# Substitutions in a minibinder against ATP synthase subunit delta

The target was ATP synthase subunit delta from the Bacteroidota/Chlorobiota group.

Target sequence: MIETRASHRYAKAVLEVAHEQGNLETVVEDFKTLDYAIEGSRDLQNLLAKPTIPVETKAKLIADIFQDKVSNLVLSFLELMTKKGRAAIIPGVLLSFRKQLEKERGISPAKITSATELNHKIKSQIEQRLTELTGQSIQADYHLDRDLIGGFTARIDDLMIDASVSRQLERLHETLAAEASSWTPTL

Starting binder: SRPDLEILLELALARAYLEDDDDRDPQERAQIRRLIEQLEAGRMDPEVFEDQFRLFYRMLFAD

A model of the two together, with the target as the first chain:
Amino acid sequence: MIETRASHRYAKAVLEVAHEQGNLETVVEDFKTLDYAIEGSRDLQNLLAKPTIPVETKAKLIADIFQDKVSNLVLSFLELMTKKGRAAIIPGVLLSFRKQLEKERGISPAKITSATELNHKIKSQIEQRLTELTGQSIQADYHLDRDLIGGFTARIDDLMIDASVSRQLERLHETLAAEASSWTPTL
Amino acid sequence: SRPDLEILLELALARAYLEDDDDRDPQERAQIRRLIEQLEAGRMDPEVFEDQFRLFYRMLFAD
């Protein structure tokens, strides 16, 4: 799924209205319901993506699937997207909504790749340093890549491609790599 | 109601478009801003807002 400017704008709109209506947590659960349904059904994926299906047909089928499964706000969102011929970007809107909500709650997902398995102490140090760098709570996913030459890499999805952020991540890598060289595991 | 929720979503979408750091289409952005102001002040019927805002949909979905 790819986030676009359009999907970002729609996600922002839904988030704003969800706050105004006081039903944000209901919308969060409904969007999980949509994600699960889309992931589990090739037919639903095709219904959303194919431009040749008439808009009225899409709207009826989507309503039939979700009418009693999600809130009125989410139904209105689905109907609006479909009536405007934008059903294909619904998955991107769901992704963008999750990312915007994480940012609002001060949560930054991070992918940390290392050549060797990191112990709990090192993981805590990495997460603390990333929290200091970003000002946000870090949800880190750790991956092994034995082809990596020493140390580790960290990627923070919300901060990709900012040159100043890249320099701070390089400094973090260098600092932790110097510490990590003293913890080479004894096998 | 769902019609009321659709107008709230469109209003929020119009706000999201104007909040972009993007100088493109300054006349159209000014028109959208005026539509929002009139609707929020109670000087515009929601159905009129929806009809007028529909004219800008192509711009909203350009990447």

All structures and binding outcomes described here were computed, and none was measured.

## 1. Positions 8, 57 and 60

The first mutant combined L to R at position 8, Y to F at position 57 and L to I at position 60. Predicted binding was essentially unchanged, so the starting binder remained the current lead. Binder R8 still packed against target V17 and added a salt bridge to target E20, while the other two positions kept their contacts. The loss of a bridge between binder E10 and target K84 may have offset the gain.

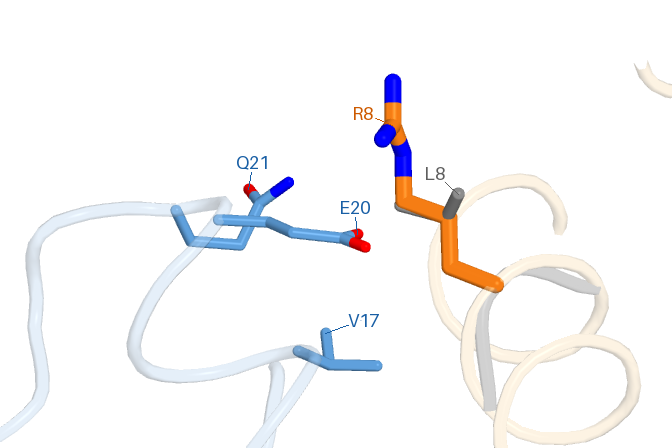
L to R at position 8 beside target V17, E20 and Q21, with the old side chain gray, the new one orange and target residues blue. In every panel, a dashed line is a polar contact in that particular model; some don't hold up in repeat predictions, and the text doesn't count them.

## 2. Positions 6 and 20

E to I at position 6 and D to E at position 20 were together predicted to strengthen binding, and this mutant became the current lead. In the binder's first helix, E6 had sat near the like charge of target E79, whereas isoleucine packed against target S76 and L80. The longer binder E20 kept the salt bridge to target R9 and also reached target R5. Trading repulsion for nonpolar contact plausibly helped, although neither substitution was tested alone.

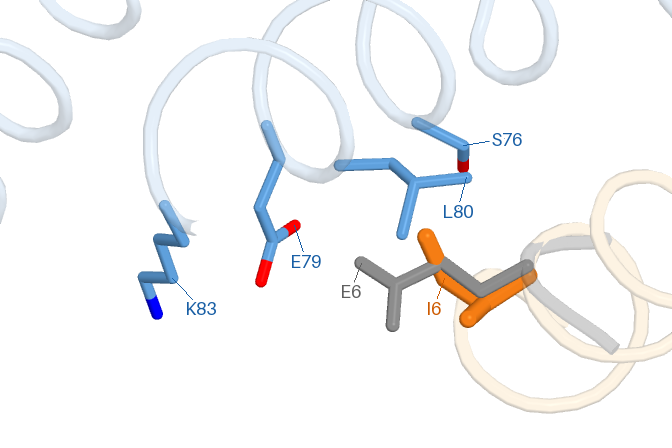
E to I at position 6, with target S76, E79, L80 and K83.

## 3. Positions 13, 19 and 57

Weaker binding was predicted for L to Q at position 13, E to D at position 19 and Y to F at position 57, which were dropped. Binder Q13 hydrogen-bonded to target Y10 but gave up leucine's packing against target R9. Binder D19 and F57 retained their contacts with target K12 and K84, respectively. A polar group may have been a poor exchange for leucine's nonpolar surface.

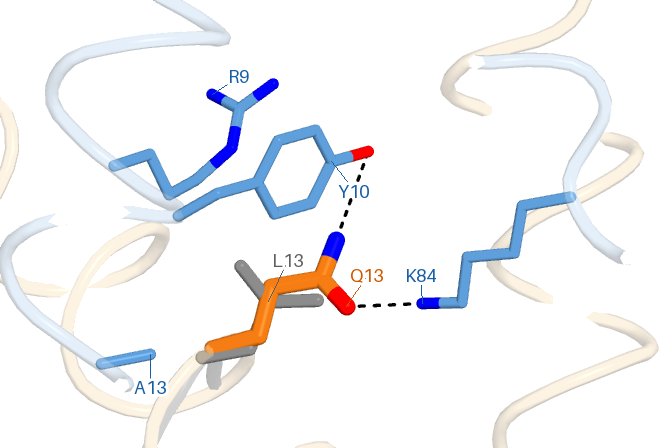
L to Q at position 13, with target R9, Y10, A13 and K84.

## 4. Positions 10, 13 and 57

E to R at position 10, L to M at position 13 and Y to M at position 57 were predicted to weaken binding greatly and were discarded. The complex could not be modelled reliably. The original side chains had packed against target L80, R9, Y10 and K84. Reversing a charge near target K84 may have been costly, but all three substitutions remained suspects.

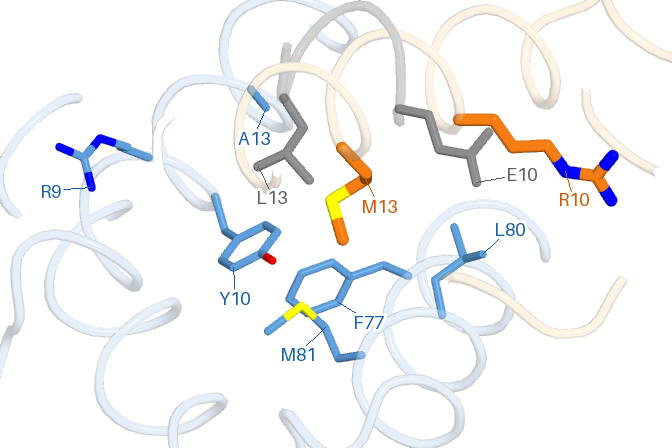
L to M at position 13 and E to R at position 10, with target R9, Y10, F77 and L80.

## 5. Position 60

On its own, L to I at position 60 was predicted to strengthen binding, and it entered the current lead. This residue in the binder's third helix kept its backbone hydrogen bond to target R9, while nearby binder Y57 gained a hydrogen bond to target K84. Isoleucine's branching may have adjusted the helix end. Mutant 1 had carried the same substitution without net benefit, but lacked the tyrosine hydroxyl at position 57, among other differences.

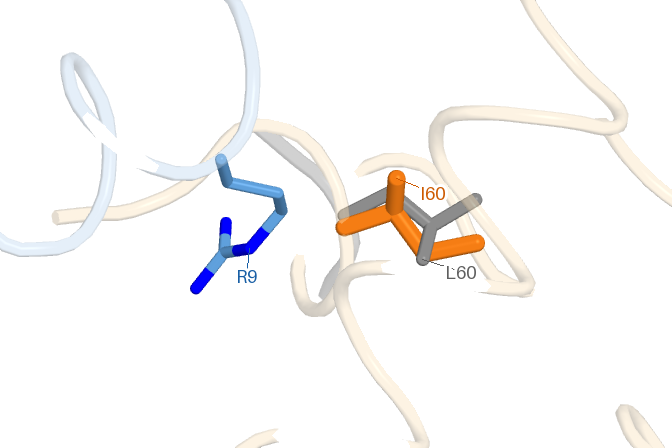
L to I at position 60, with target R9.

## 6. Positions 12 and 20

This mutant paired A to L at position 12 with E to F at position 20. Predicted binding weakened sharply, and the pair was rejected. No dependable binding arrangement emerged. Binder A12 had rested against target A13 and E16, where leucine might have fitted awkwardly. Phenylalanine, being uncharged, could not have preserved the salt bridge from binder E20 to target R9.

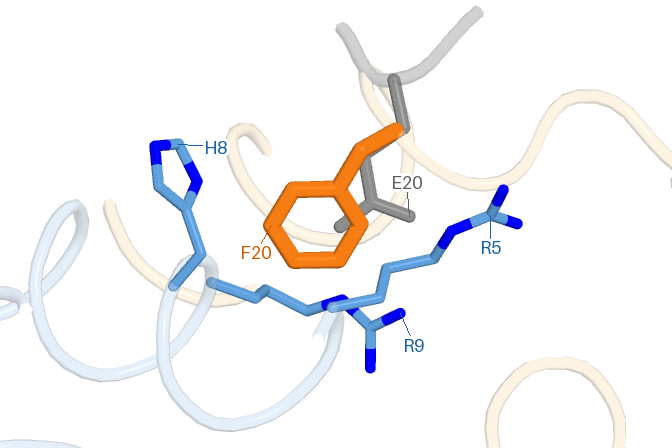
E to F at position 20, overlaid on the earlier design's pose, with target R5, H8 and R9.

## 7. Position 61

F to E at position 61 left predicted binding about the same and was not adopted. Phenylalanine had packed against target Y10, L80 and K84. Glutamate kept contact with target Y10, hydrogen-bonded to it and formed a salt bridge with target R86. At this basic edge of the site, polar interactions apparently compensated for the missing ring.

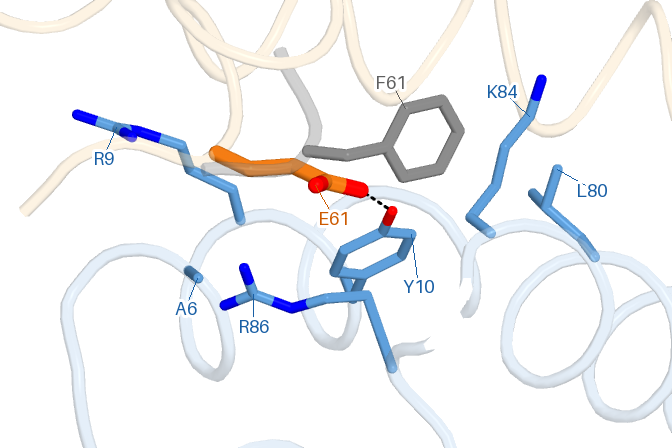
F to E at position 61, with target Y10, L80, K84 and R86.

## 8. Positions 10 and 28

A large weakening of binding was predicted for E to A at position 10 with E to D at position 28, and neither was kept. Alanine lost glutamate's packing against target L80, and binder I6 also lost contact with that leucine. Position 28, in the binder's second helix, had no persistent target contact before or after. Position 10 was therefore the likelier cause, although an effect of position 28 on the fold could not be excluded.

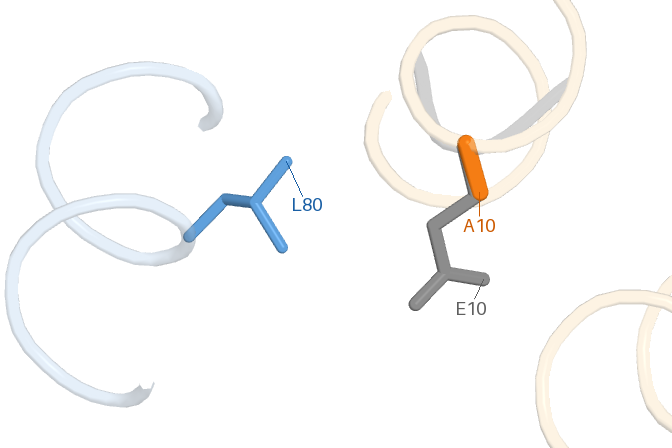
E to A at position 10, with target L80.

## 9. Position 9

L to Y at position 9 made little difference to predicted binding, so leucine stayed. It occupied a largely hydrophobic pocket formed by target V14, V17, L73, S76 and F77. Tyrosine kept those contacts, reached target L80 and hydrogen-bonded to the backbone of target L73. However, binder L5 and E10 lost contact with target L73 and L80, respectively, suggesting that the ring gained ground at its neighbours' expense.

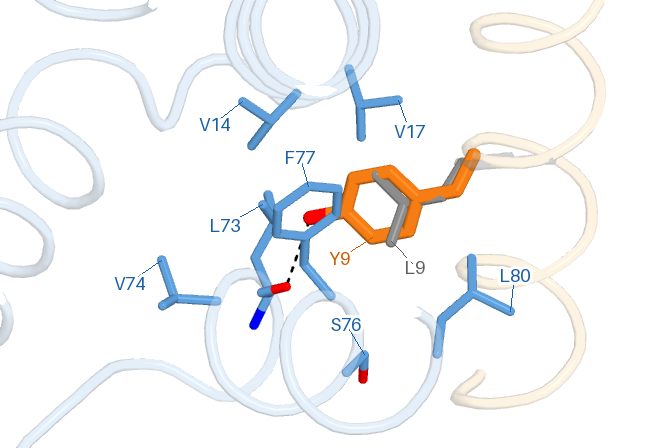
L to Y at position 9, with target V14, V17, L73, S76, F77 and L80.

## 10. Positions 9, 13 and 59

L to P at position 9, L to Y at position 13 and M to R at position 59 were predicted to weaken binding severely and were abandoned. The binder's placement became uncertain. Both leucines had been well packed, whereas binder M59 had only grazed target R9. Proline lacks the backbone NH that a helix needs, making it a plausible, though unproven, cause.

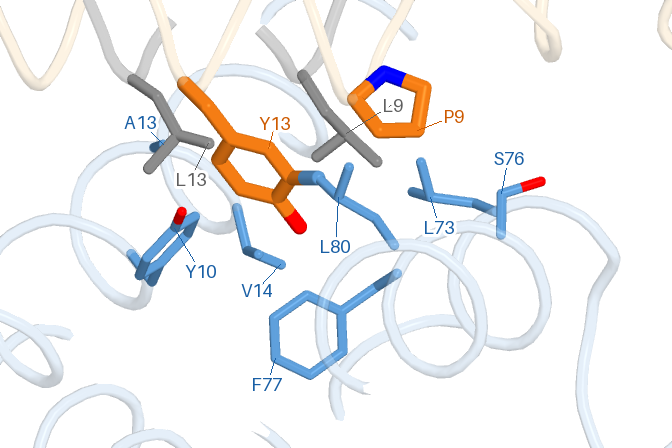
L to Y at position 13 and L to P at position 9, with target Y10, A13, V14, L73 and F77.

## 11. Positions 5, 16 and 62

Combining L to Y at position 5, A to E at position 16 and A to D at position 62 weakened predicted binding, so the current lead stood. Binder Y5 added target Q21 to its contacts with target N72 and L73. Binder E16 packed against target R9 and K12 as alanine had, without forming a salt bridge. In the binder's tail, D62 lost alanine's backbone hydrogen bond to target R9, which may have contributed to the decline.

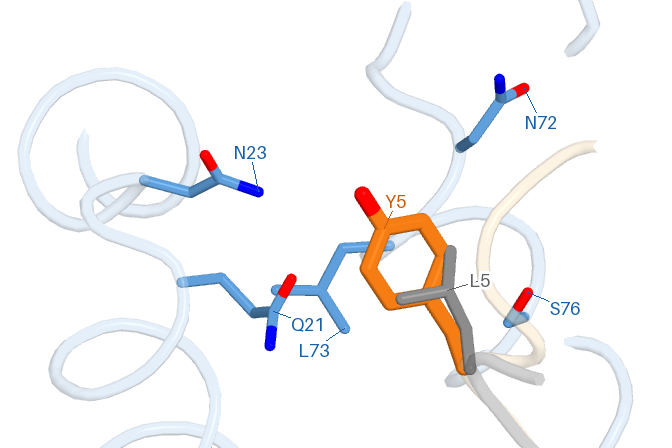
L to Y at position 5, with target Q21, N72 and L73.

## 12. Positions 24 and 60

R to G at position 24 and I to A at position 60 were predicted to weaken binding and were set aside. Glycine removed a positive charge near target R5, which should have been favourable, but may have loosened the binder's loop. Binder A60 lost the backbone hydrogen bond to target R9, and binder F61 lost its contacts with target Y10, suggesting a less settled third helix.

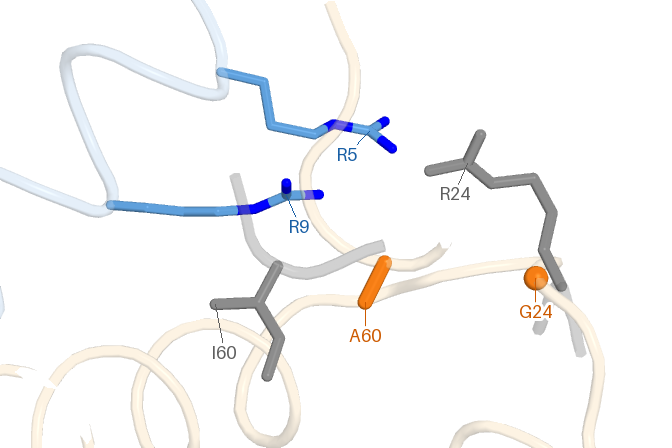
I to A at position 60 and R to G at position 24, with target R5 and R9.

## 13. Positions 5 and 12

Predicted binding held steady with L to N at position 5 and A to F at position 12, and the current lead was retained. Binder N5 exchanged packing against target N72 for a hydrogen bond to target Q21. Binder F12 reached target V17, showing that a large residue could fit at this position. These gains may have been balanced by the loss of binder R15's salt bridges to target E16 and E20.

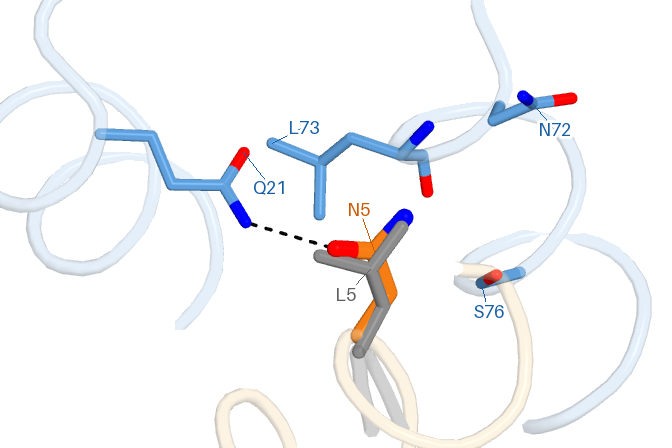
L to N at position 5, with target Q21, N72 and L73.

## 14. Positions 2 and 9

R to V at position 2 with L to P at position 9 was predicted to weaken binding drastically and went no further. The modelled complex was unreliable. Valine could not have maintained binder R2's salt bridge to target E79, and proline again replaced the pocket-filling leucine. The repeated result pointed toward proline without isolating it.

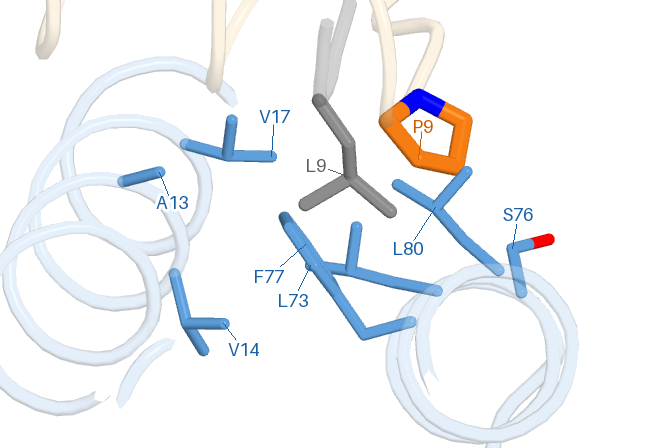
L to P at position 9, with target V14, V17, L73, S76 and F77.

## 15. Position 12

Much weaker binding was predicted for A to P at position 12, so alanine was kept. No trustworthy pose was found. Since phenylalanine had been accommodated here, side-chain size was an unlikely explanation. Proline more probably distorted the binder's first helix where it lay against target A13 and E16.

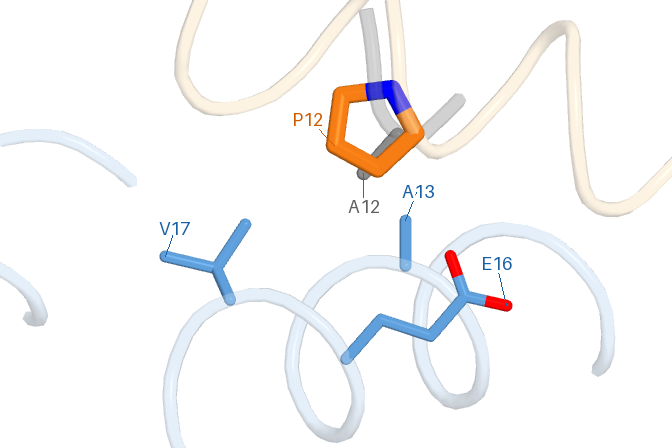
A to P at position 12, with target A13, E16 and V17.

## 16. Positions 13, 17 and 60

L to F at position 13, Y to T at position 17 and I to Q at position 60 jointly weakened predicted binding and were not carried forward. Binder F13 still packed against target R9 and Y10 but lost target A13, while binder T17 kept contact with target R9. Binder Q60 lost the backbone hydrogen bond to that arginine, echoing the alanine substitution.

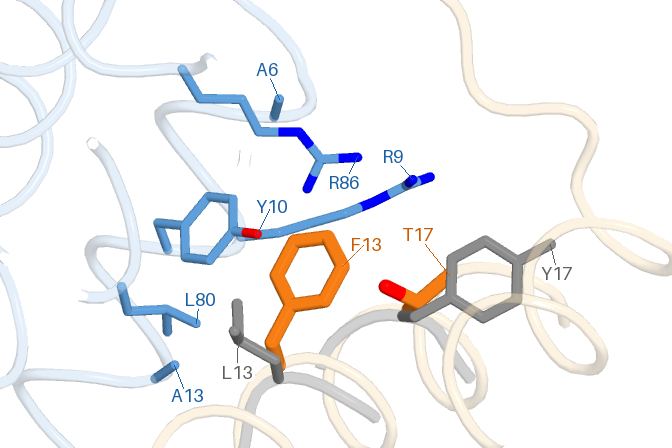
L to F at position 13 and Y to T at position 17, with target R9, Y10 and A13.

## 17. Position 60

I to D at position 60 was predicted to weaken binding, and isoleucine stayed. Despite their opposite charges, aspartate made only marginal contact with target R9, and the backbone hydrogen bond disappeared. Binder Y57 and F61 also lost hydrogen bonds, to target K84 and Y10, respectively. A bulky aliphatic residue thus seemed to help position this helix end.

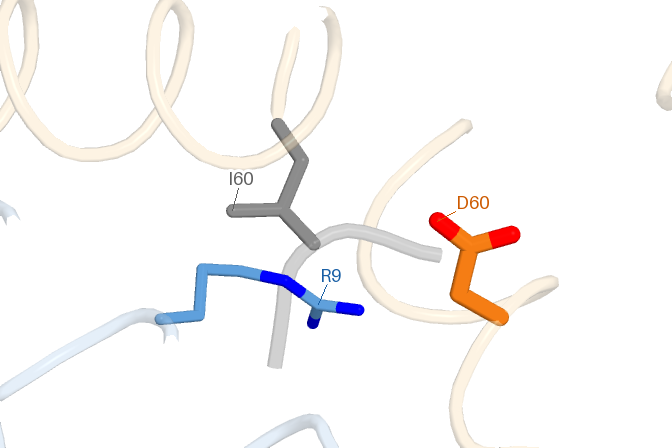
I to D at position 60 beside target R9, with the earlier binder overlaid on the mutant's pose.

## 18. Positions 5, 16 and 61

L to N at position 5, A to V at position 16 and F to V at position 61 were predicted to strengthen binding, and all three entered the current lead. Binder N5 again hydrogen-bonded to target Q21, and binder V16 offered more nonpolar surface to target R9 and K12. Binder V61 kept its packing against target Y10 and its backbone hydrogen bond to target R86. It relinquished target L80, which binder L9 now reached. No single substitution could be credited with the gain.

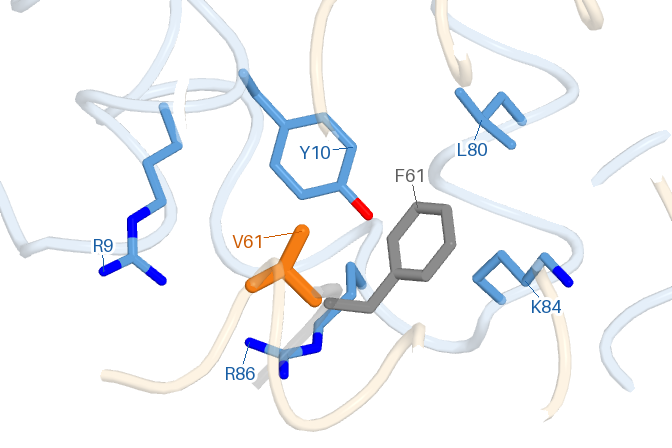
F to V at position 61, with target Y10, L80, K84 and R86.

## The final design and what the predictions favor

Mutant 18 was the best design, with a confidently modelled interface and much stronger predicted binding than the starting binder. It carried N5, I6, V16, E20, I60 and V61.

Final binder: SRPDNIILLELALARVYLEEDDDRDPQERAQIRRLIEQLEAGRMDPEVFEDQFRLFYRMIVAD

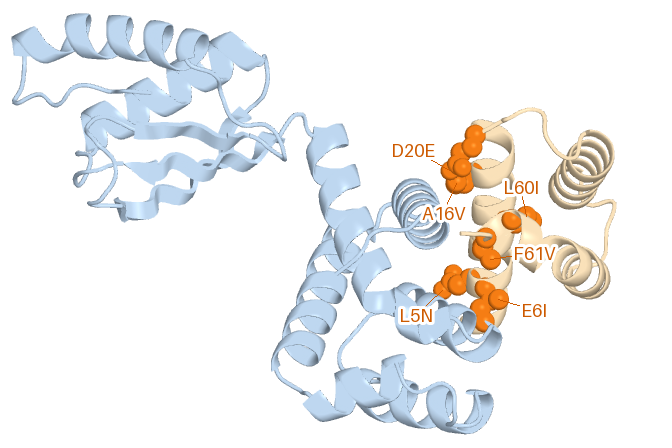
The final complex, with the target pale blue, the binder pale orange and side chains that differ from the start as orange spheres.

The predictions favored an unbroken first helix with a nonpolar centre. Binder position 9 suited leucine or tyrosine in the pocket around target V14, V17, L73 and F77. Leucine at position 13 covered target R9, Y10 and A13, and isoleucine at position 6 avoided placing an acid beside target E79. Glutamate at position 10 supplied packing against target L80. Around this centre, binder R15 paired with target E16 and E20, while binder E19 and E20 paired with target K12 and R9. Many of these preferences rested on combined substitutions and remained tentative.

In the third helix, the predictions favored isoleucine at position 60, with its backbone bonded to target R9, whereas position 61 accepted aromatic, acidic or smaller aliphatic residues. They argued against proline within the first helix and aspartate at position 60 and, less directly, against replacing binder E10 or L13, losing the acid at position 20, or placing alanine or glutamine at position 60.